User: One aromatic residue stands out at this site: a tyrosine on the target's first helix, with hydrophobic surface around it and charged loops close by. The target is ChsH2, a rubredoxin-like zinc ribbon domain-containing protein from Flavonifractor, and the binder is a 77-residue minibinder. What makes a design better here? These are the starting sequences.

Target: MRKMESIVKRFYDELEAGRIMGRKCPKCGSVEFPPRIACTACGHFEMEWIEMSGRGQVTSFIEPSGMTGAQNEVFKPYVMGNVTTEEGAELCAIVRGITPEMADEARKSLPLPVQASIFPRDGFKIVVYDLVKE
Starting binder: GLSLMERLDRALEVILKVADLPPERVRVDFVEVFPGYSDDRGDYAQFYFEADGNYYFAEADLDNPDPPFIERRPRRR

Computed backbone of the complex, before any changes:
């Protein structure tokens, strides 16, 4: 019912429409992704919606362990990574495309480019990241 | 089936009932939804909220939110 409920609804509604949205502080320029009510850098409350480019870098990761079942299989091969978006937001996310065989070499090459993808779940969508292979 | 927002509303309602917090005194900072990562854990949501000068983290399964995990935290992002 609060302003935050409408922010959460818009974020996920926009994902259904194929858009990845964040919020930018008009006072200091800091970007919040996932979106928040207020700027965590300076406390300004009147955040502006922006569309995220989807480009970013994975800066560190851990290989999943103890993760099992059909839900885990749909993301493989993946790691849990810290991602810095092109806009400067930081988040923890699923990063697909890093295999166990390449993990040690990938760590030596960090940061690595990633691109956001919208991934369907039961009745909603989420953002995951894919390793950019070029 | 229930929409994501209806599922989140149900989960938050369970969280606030367990925490004995009236909804009108709660200000949600943000909510994030995650895929389940095992056969016995469905998709779940994390809630960050403020109530009565305290900051909270809570986590609950979207479709089976009782019992939730609820923890008081310093407000750090």
């Amino acid at each position: 019912m609060r302003k935050m409920e409408s922010i959460v609804k818009r974020f996920y509604d926009e994902l259904e429409a194929g858009r990845i949205m964040g919020r930018k502080c008009p006072k200091c320029g800091s970007v919040e992704f996932p979106p928040r009510i207020a700027c965590t850098a300076c406390g300004h409350f009147e955040m502006e919606w922006i569309e995220m480019s989807g480009r970013g870098q994975v800066t560190s990761f851990i290989e999943p362990s103890g993760m099992t079942g059909a839900q885990n299989e749909v993301f493989k091969p993946y790691v849990m990574g810290n991602v810095t978006t092109e806009e400067g937001a930081e988040l923890c996310a699923i990063v697909r495309g890093i295999t166990p065989e390449m993990a040690d070499e990938a760590r030596k090459s960090l940061p690595l480019p990633v691109q956001a993808s919208i991934f369907p779940r039961d009745g909603f969508k989420i953002v995951v990241y894919d390793l950019v292979k070029e | 089936g229930l929409s994501l927002m209806e599922r989140l509303d149900r989960a938050l309602e369970v969280i606030l009932k367990v925490a004995d917090l009236p909804p009108e005194r709660v200000r949600v900072d943000f909510v994030e939804v995650f895929p389940g990562y095992s056969d016995d854990r469905g998709d779940y949501a994390q809630f960050y909220f403020e109530a009565d000068g305290n900051y909270y983290f809570a986590e609950a399964d979207l479709d089976n939110p009782d019992p939730p995990f609820i923890e008081r935290r310093p407000r750090r992002r």

Advisor: The tyrosine is the target's Y12. In the starting model, the binder's L4 and V33 both lie against it and against the target's F124. All structures and binding effects discussed here are computed predictions, not laboratory measurements. Each mutant is compared with the current lead, which changes only when a mutant is predicted to do better.

User: How is the favourability of binding affected by R27S, in the binder's first strand?

Advisor: It is predicted to be essentially unaffected, so the current lead stays. R27 only grazes the target's F45, and S27 has no lasting contact with the target. There was probably little to lose.

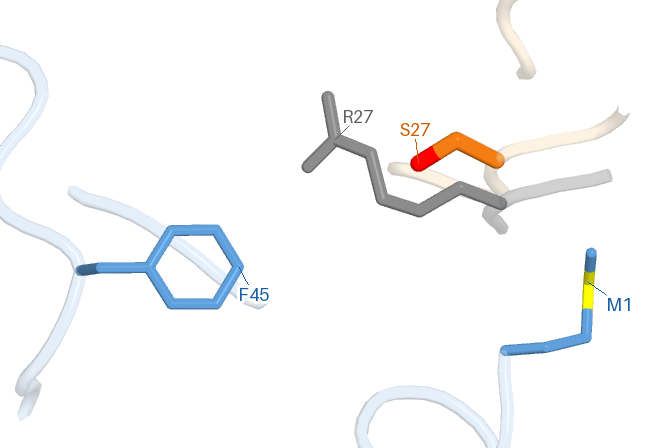
R27S close-up with the target's M1 and F45; the old side chain is gray, the new one orange and the target's residues blue. These views use one predicted model apiece and draw its polar contacts as dashes; the text counts only contacts that most of the models share.

User: Would the L62A mutant, changed in a binder loop, outcompete the current lead?

Advisor: Plausibly not; the two are predicted to be evenly matched, and the lead stays. L62 rests on the target's F124, a contact the small A62 gives up. Elsewhere, the binder's F30 gains the target's I7, and D39 gains A70 and a side-chain H-bond to the backbone of Q71. Those gains may offset the loss.

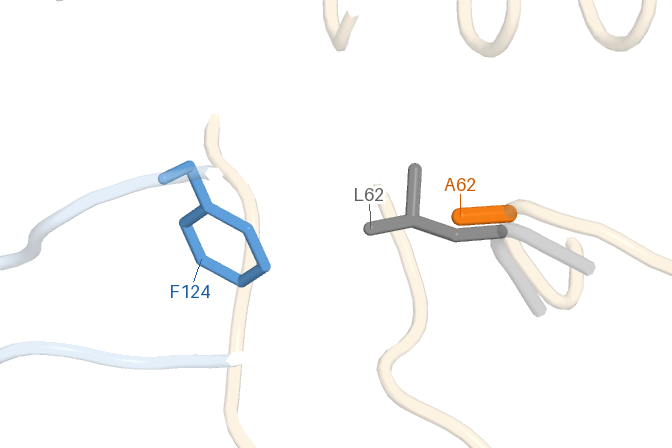
L62A close-up with the target's F124.

User: Could P35R, in another binder loop, cost the binder some of its grip?

Advisor: Yes, the grip is predicted to loosen greatly, so P35 stays. P35 sits against the target's F75, R121 and I126. R35 keeps only R121, and there it sets positive charge beside positive charge, a likely reason for the loss. The binder's R7, Y37 and L62 also lose contacts.

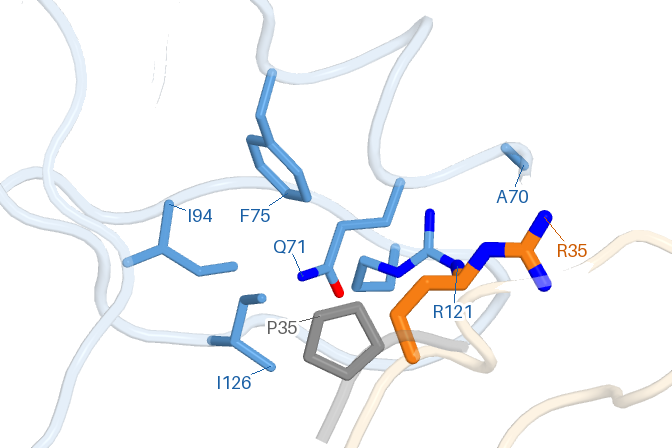
P35R close-up with the target's A70, Q71, F75, I94, R121 and I126.

User: Thinking about V33L, in the first strand facing Y12. Worth it?

Advisor: Probably, yes. A gain in binding is predicted, and V33L becomes the current lead. V33 touches the target's Y12 and F124 while its backbone H-bonds to Y12, and L33 keeps all of that. The backbone of the binder's V31 now H-bonds to Y12 too. The larger leucine probably fills this hydrophobic spot better.

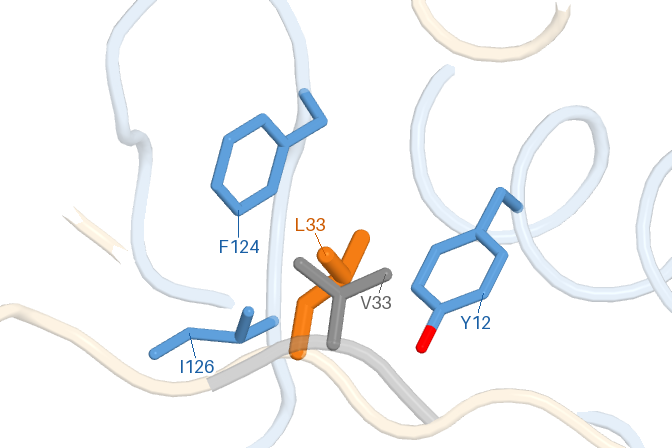
V33L close-up with the target's Y12, F124 and I126.

User: Judge the L16F mutant, changed in the binder's first helix: does binding drop?

Advisor: Yes, it is predicted to drop, so the lead keeps L16. Neither side chain holds a steady contact with the target, so position 16 itself doesn't explain the result. The changes lie elsewhere: the binder's R27 loses I37, and D29 loses both its contact with R36 and its side-chain H-bond to the backbone of I37. The bulkier ring may disturb the binder's own packing.

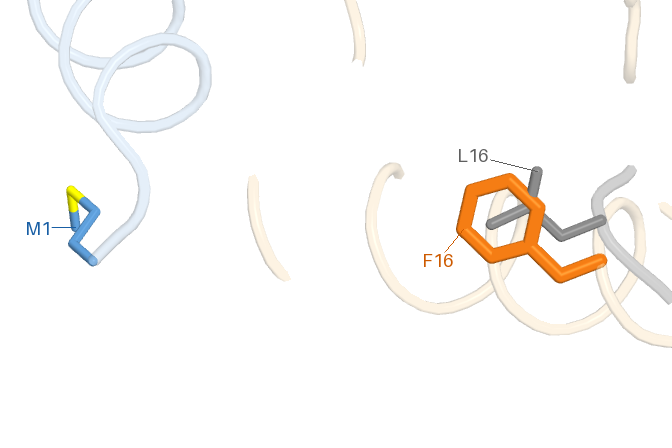
L16F close-up with the target's M1.

User: True or false: F30T, in the first strand, makes the binder weaker.

Advisor: False; it is predicted to become a stronger binder, and the current lead now carries V33L and F30T together. F30 lies against the target's P34 and R36. T30 stays on R36 and gives up P34, while its side chain gains an H-bond to the backbone of P35. A small polar residue seems to suit this spot better than a large aromatic one.

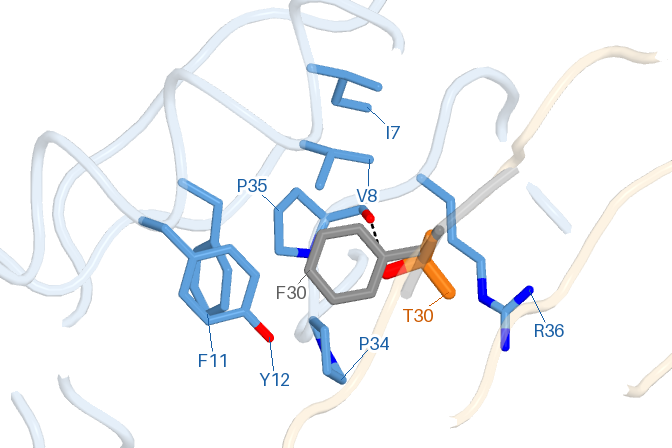
F30T close-up with the target's I7, V8, F11, Y12, P34, P35 and R36.

User: How does R7L, in the first helix, affect the favourability of binding?

Advisor: It is predicted to go down by a large margin, so the lead is unchanged. The side chain of R7 H-bonds to the backbone of the target's D122. Leucine cannot, and L7 touches F124 instead. The whole pose also shifts, and the binder's M5 loses M4, V8 and Y12. The missing H-bond is a likely cause, though the shift makes its share hard to judge.

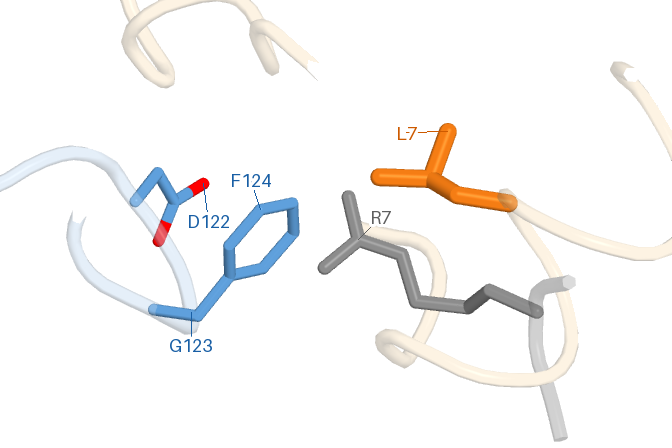
R7L close-up with the target's D122, G123 and F124.

User: Would the L12V mutant, one helix turn or so further along, outcompete the current lead?

Advisor: No, plausibly it would lose, and by a wide predicted margin; L12 remains. L12 lies against the target's R2, whereas V12 only brushes M1. The binder's M5 lets go of M4, V8 and Y12, and its D9 ends up near the target's E5, negative beside negative. Valine is probably too short to do leucine's job here.

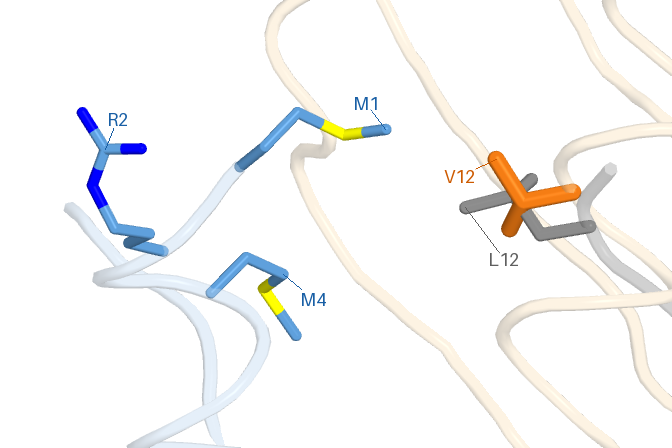
L12V close-up with the target's M1, R2 and M4.

User: Could E32D, in the first strand, cost the binder some of its grip?

Advisor: Yes, the grip is predicted to loosen, so E32 is kept. E32 rests on the target's P34, while D32 makes only passing contact with Y12 and P34. The charge is the same, so the shorter side chain is the likelier reason.

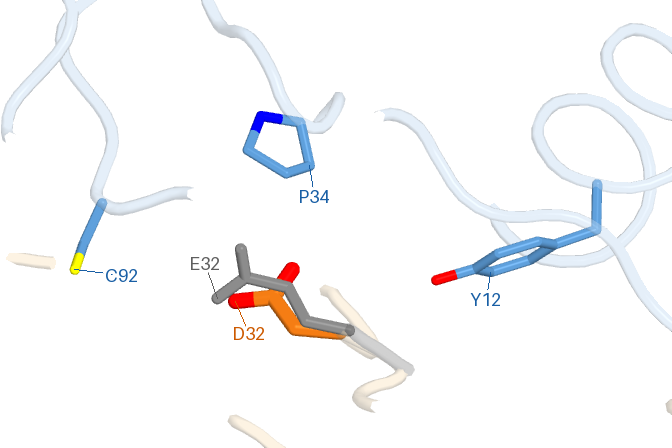
E32D close-up with the target's Y12, P34 and C92.

User: Thinking about L33V, which puts the original valine back beside T30. Worth it?

Advisor: Probably not; binding is predicted to fall, and L33 stays. V33 makes the same listed contacts, with Y12 and F124, as L33 does. However, the H-bond from the backbone of V31 to Y12 disappears, while D29 gains a backbone-to-backbone H-bond with I37. Leucine's extra bulk again looks useful, now with threonine at position 30.

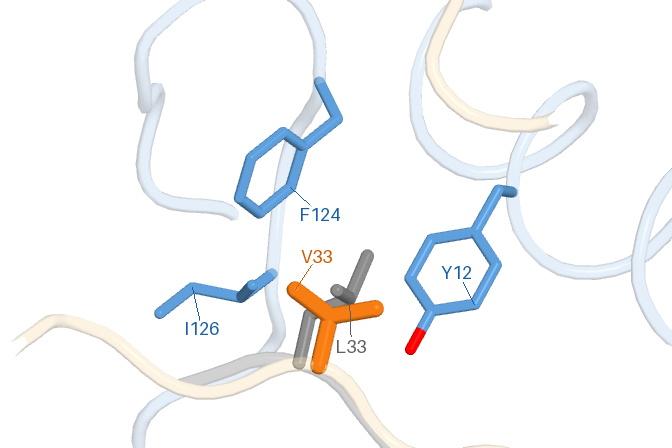
L33V close-up with the target's Y12, F124 and I126.

User: Judge the L4F mutant, near the start of the first helix: does binding drop?

Advisor: No, it is predicted to hold steady, so the lead doesn't change. L4 and F4 both lie against the target's Y12 and F124, and the only listed loss is the contact between the binder's M5 and V8. Either hydrophobic side chain seems to serve here.

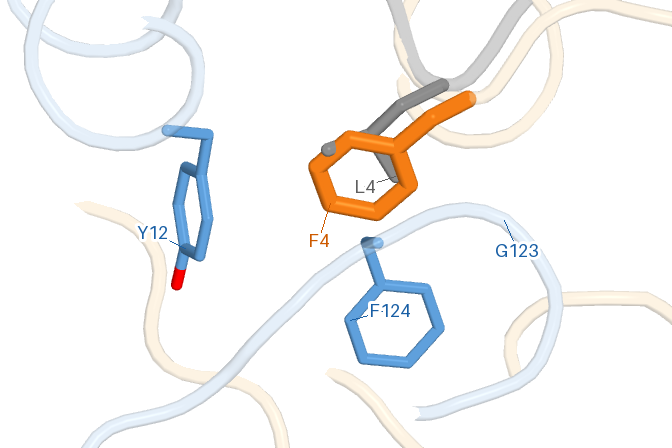
L4F close-up with the target's Y12, G123 and F124.

User: True or false: E32Q makes the binder weaker.

Advisor: False; its predicted binding barely shifts, and E32 stays in the lead. Q32 remains on the target's P34, and its side chain adds an H-bond to the backbone of C92. Glutamine is about as long as glutamate but uncharged, so length seems to matter more than charge at this position, in keeping with E32D.

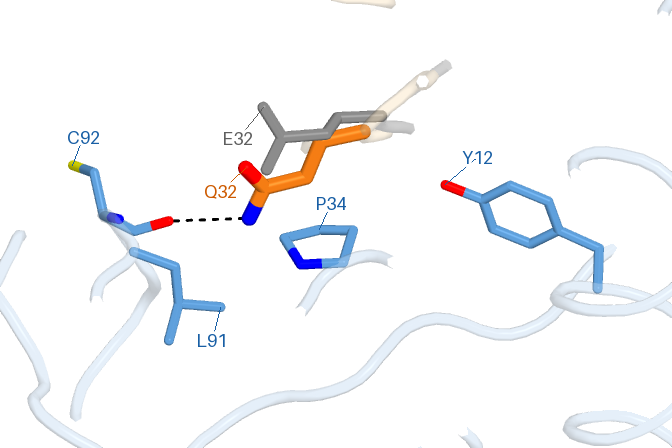
E32Q close-up with the target's Y12, P34, L91 and C92.

User: How is the favourability of binding affected by V28P, in the middle of the interface strand?

Advisor: It is predicted to go down sharply, so V28 is retained. V28 touches the target's M4 and E5, and its backbone H-bonds to E5. The mutant yields no docked arrangement reliable enough to read, so its contacts are unknown. Proline generally disrupts strands, which is the likely problem.

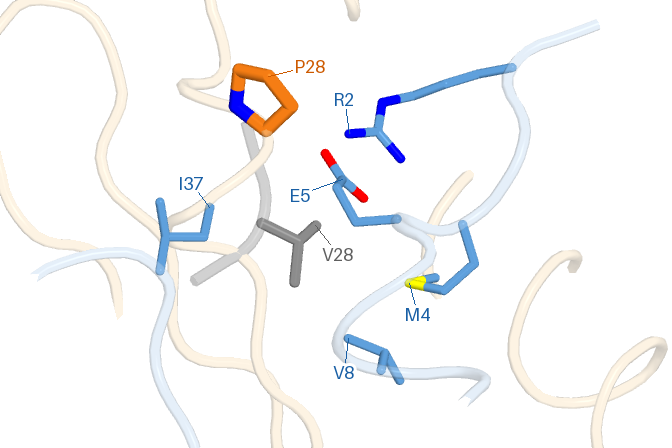
V28P close-up, with the mutant laid onto the earlier design's pose, beside the target's R2, M4, E5, V8 and I37.

User: Would the D29I mutant, next along the strand, outcompete the current lead?

Advisor: Plausibly not; they are predicted to be evenly matched, and D29 stays. D29 forms a salt bridge with the target's R36, and its side chain H-bonds to the backbone of I37. I29 loses both, but it touches R36 and I37 and makes a backbone-to-backbone H-bond with I37. Hydrophobic contact may make up for the lost charge pairing.

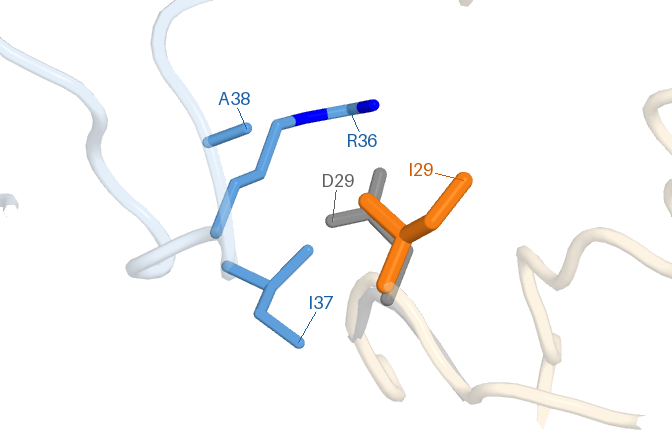
D29I close-up with the target's R36, I37 and A38.

User: Could D29E, which keeps the charge, cost the binder some of its grip?

Advisor: Yes, the grip is predicted to loosen, and the lead is unchanged. Locally this is puzzling: E29 keeps the salt bridge with R36, touches I37 and H-bonds to it backbone to backbone. The losses are on the helix, where the binder's M5 leaves M4 and Y12, and D9 leaves K3 and comes close to E5. The contacts don't show why one longer side chain would lead to that.

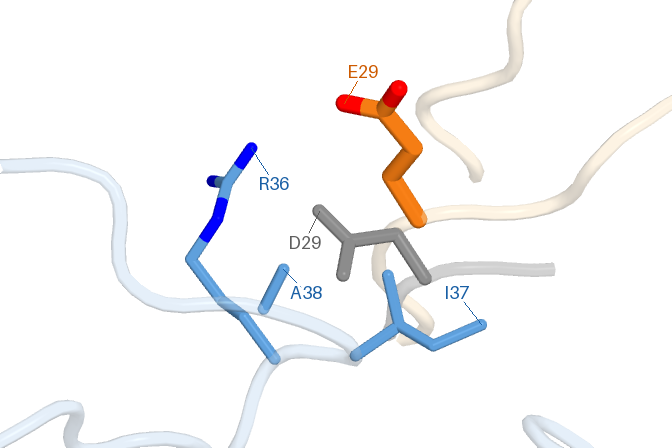
D29E close-up with the target's R36, I37 and A38.

User: Thinking about L16Y in the first helix. Worth it?

Advisor: Probably not; binding is predicted to fall steeply, so L16 stays. L16 just grazes the target's R2, and Y16 has no steady contact. The pose shifts, M5 loses M4 and Y12, and D9 loses K3. As with L16F, a bulky ring here may upset the helix's fit within the binder.

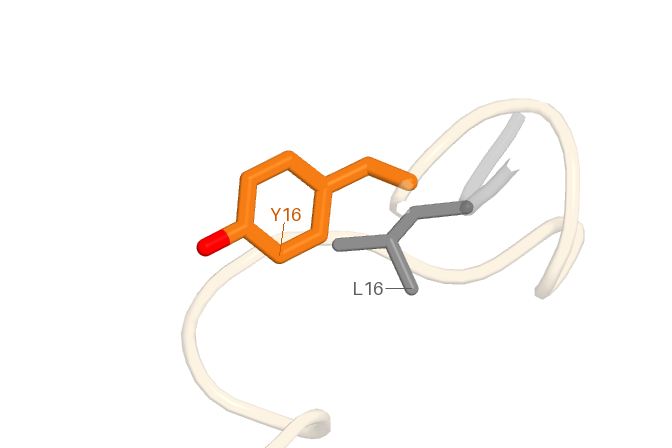
L16Y close-up, with the old binder laid onto the new pose and no target residue close enough to be drawn.

User: Judge the L12W mutant: does binding drop?

Advisor: Yes, it is predicted to drop, and L12 is kept. W12 leaves the target's R2 for M1, and the binder's V28 also gains M1. In exchange, M5 loses M4 and Y12, and D9 trades K3 for an unfavourable place near E5. Tryptophan is probably too large here, just as valine seemed too small.

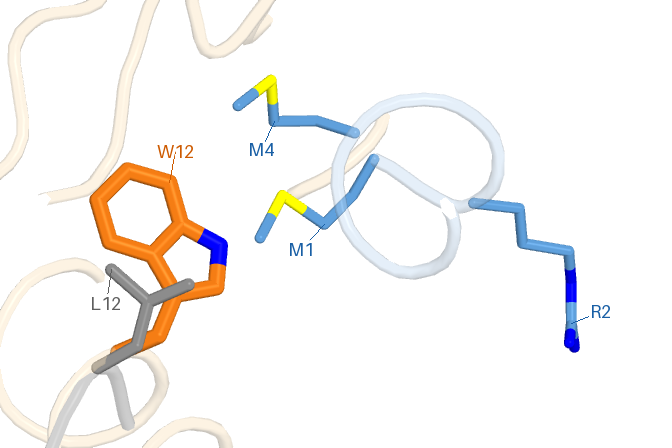
L12W close-up with the target's M1, R2 and M4.

User: True or false: E13G, also in the first helix, makes the binder weaker.

Advisor: True, it is predicted to become much weaker, so E13 stays. E13 lies against the target's M1, and G13 has no steady contact. The binder's M5 also loses Y12, and D9 loses K3 and its side-chain H-bond to the backbone of M4. Glycine tends to loosen helices, which may be why the damage spreads.

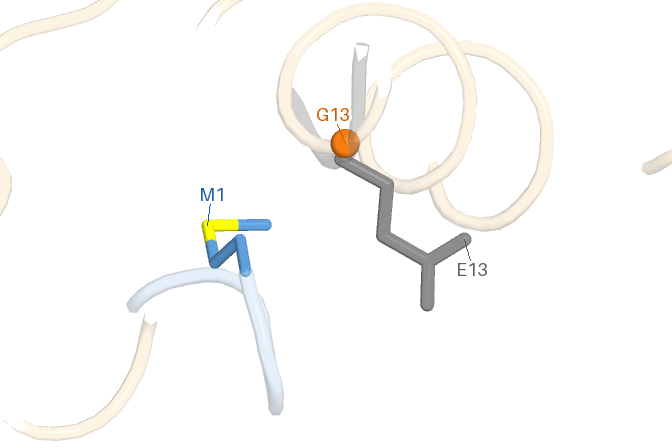
E13G close-up with the target's M1.

User: How does V26Y, in the loop before the first strand, affect the favourability of binding?

Advisor: It is predicted to go down, and V26 remains. V26 only skims the target's R2 and E5, while Y26 settles firmly on R2. Yet the binder's L12 and P23 lose R2, and the backbone of V28 loses its H-bond to E5. The large ring probably gains its contact at its neighbours' expense.

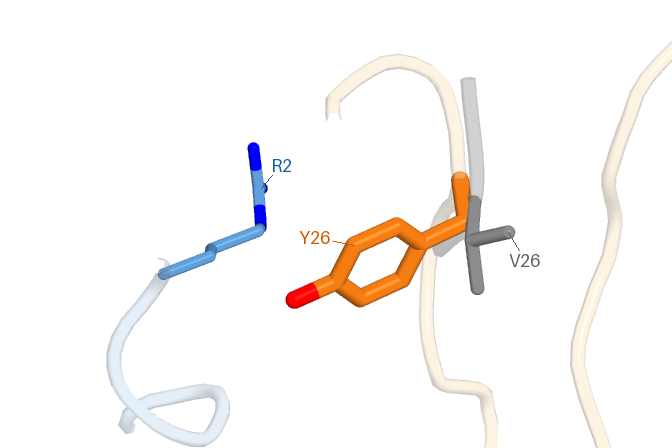
V26Y close-up with the target's R2.

User: Which design comes out best overall?

Advisor: The one carrying V33L and F30T, which is predicted to bind far more strongly than the starting design.

Best design: GLSLMERLDRALEVILKVADLPPERVRVDTVELFPGYSDDRGDYAQFYFEADGNYYFAEADLDNPDPPFIERRPRRR

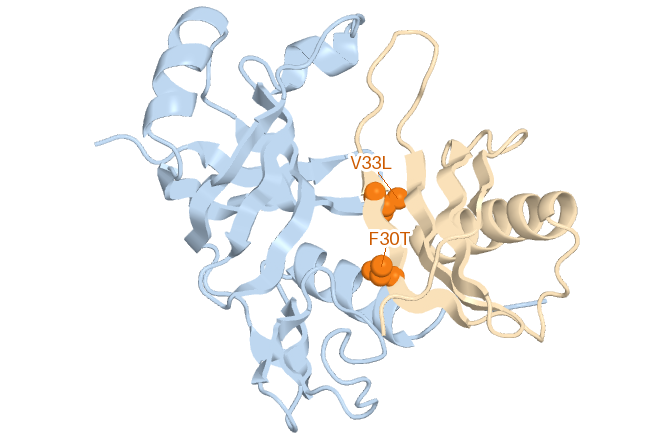
The whole final complex, with the target in pale blue, the binder in pale orange and the side chains that differ from the start as orange spheres.

User: So what does this target want from a binder?

Advisor: The predictions favor a hydrophobic patch set against the target's Y12 and F124. Leucine beats valine at position 33 whether 30 is phenylalanine or threonine, and position 4 accepts leucine or phenylalanine. Position 30 favors threonine over phenylalanine, next to R36 and the backbone of P35. Position 35 should stay proline rather than bring a positive charge to R121.

On the helix, keep R7 for the backbone of D122, leucine at 12 and glutamate at 13. Avoid aromatic rings at 16, even though that position hardly touches the target. The helix's other contacts often change along with these substitutions, so the exact causes remain uncertain.

Along the strand, avoid proline at 28. Position 32 wants the length of glutamate or glutamine, not aspartate. Position 29 takes aspartate or isoleucine equally well but does worse with glutamate, so charge alone is no guide there. Avoid tyrosine at 26. Positions 27 and 62 look tolerant, though each was tried with only one substitution, and in the starting design.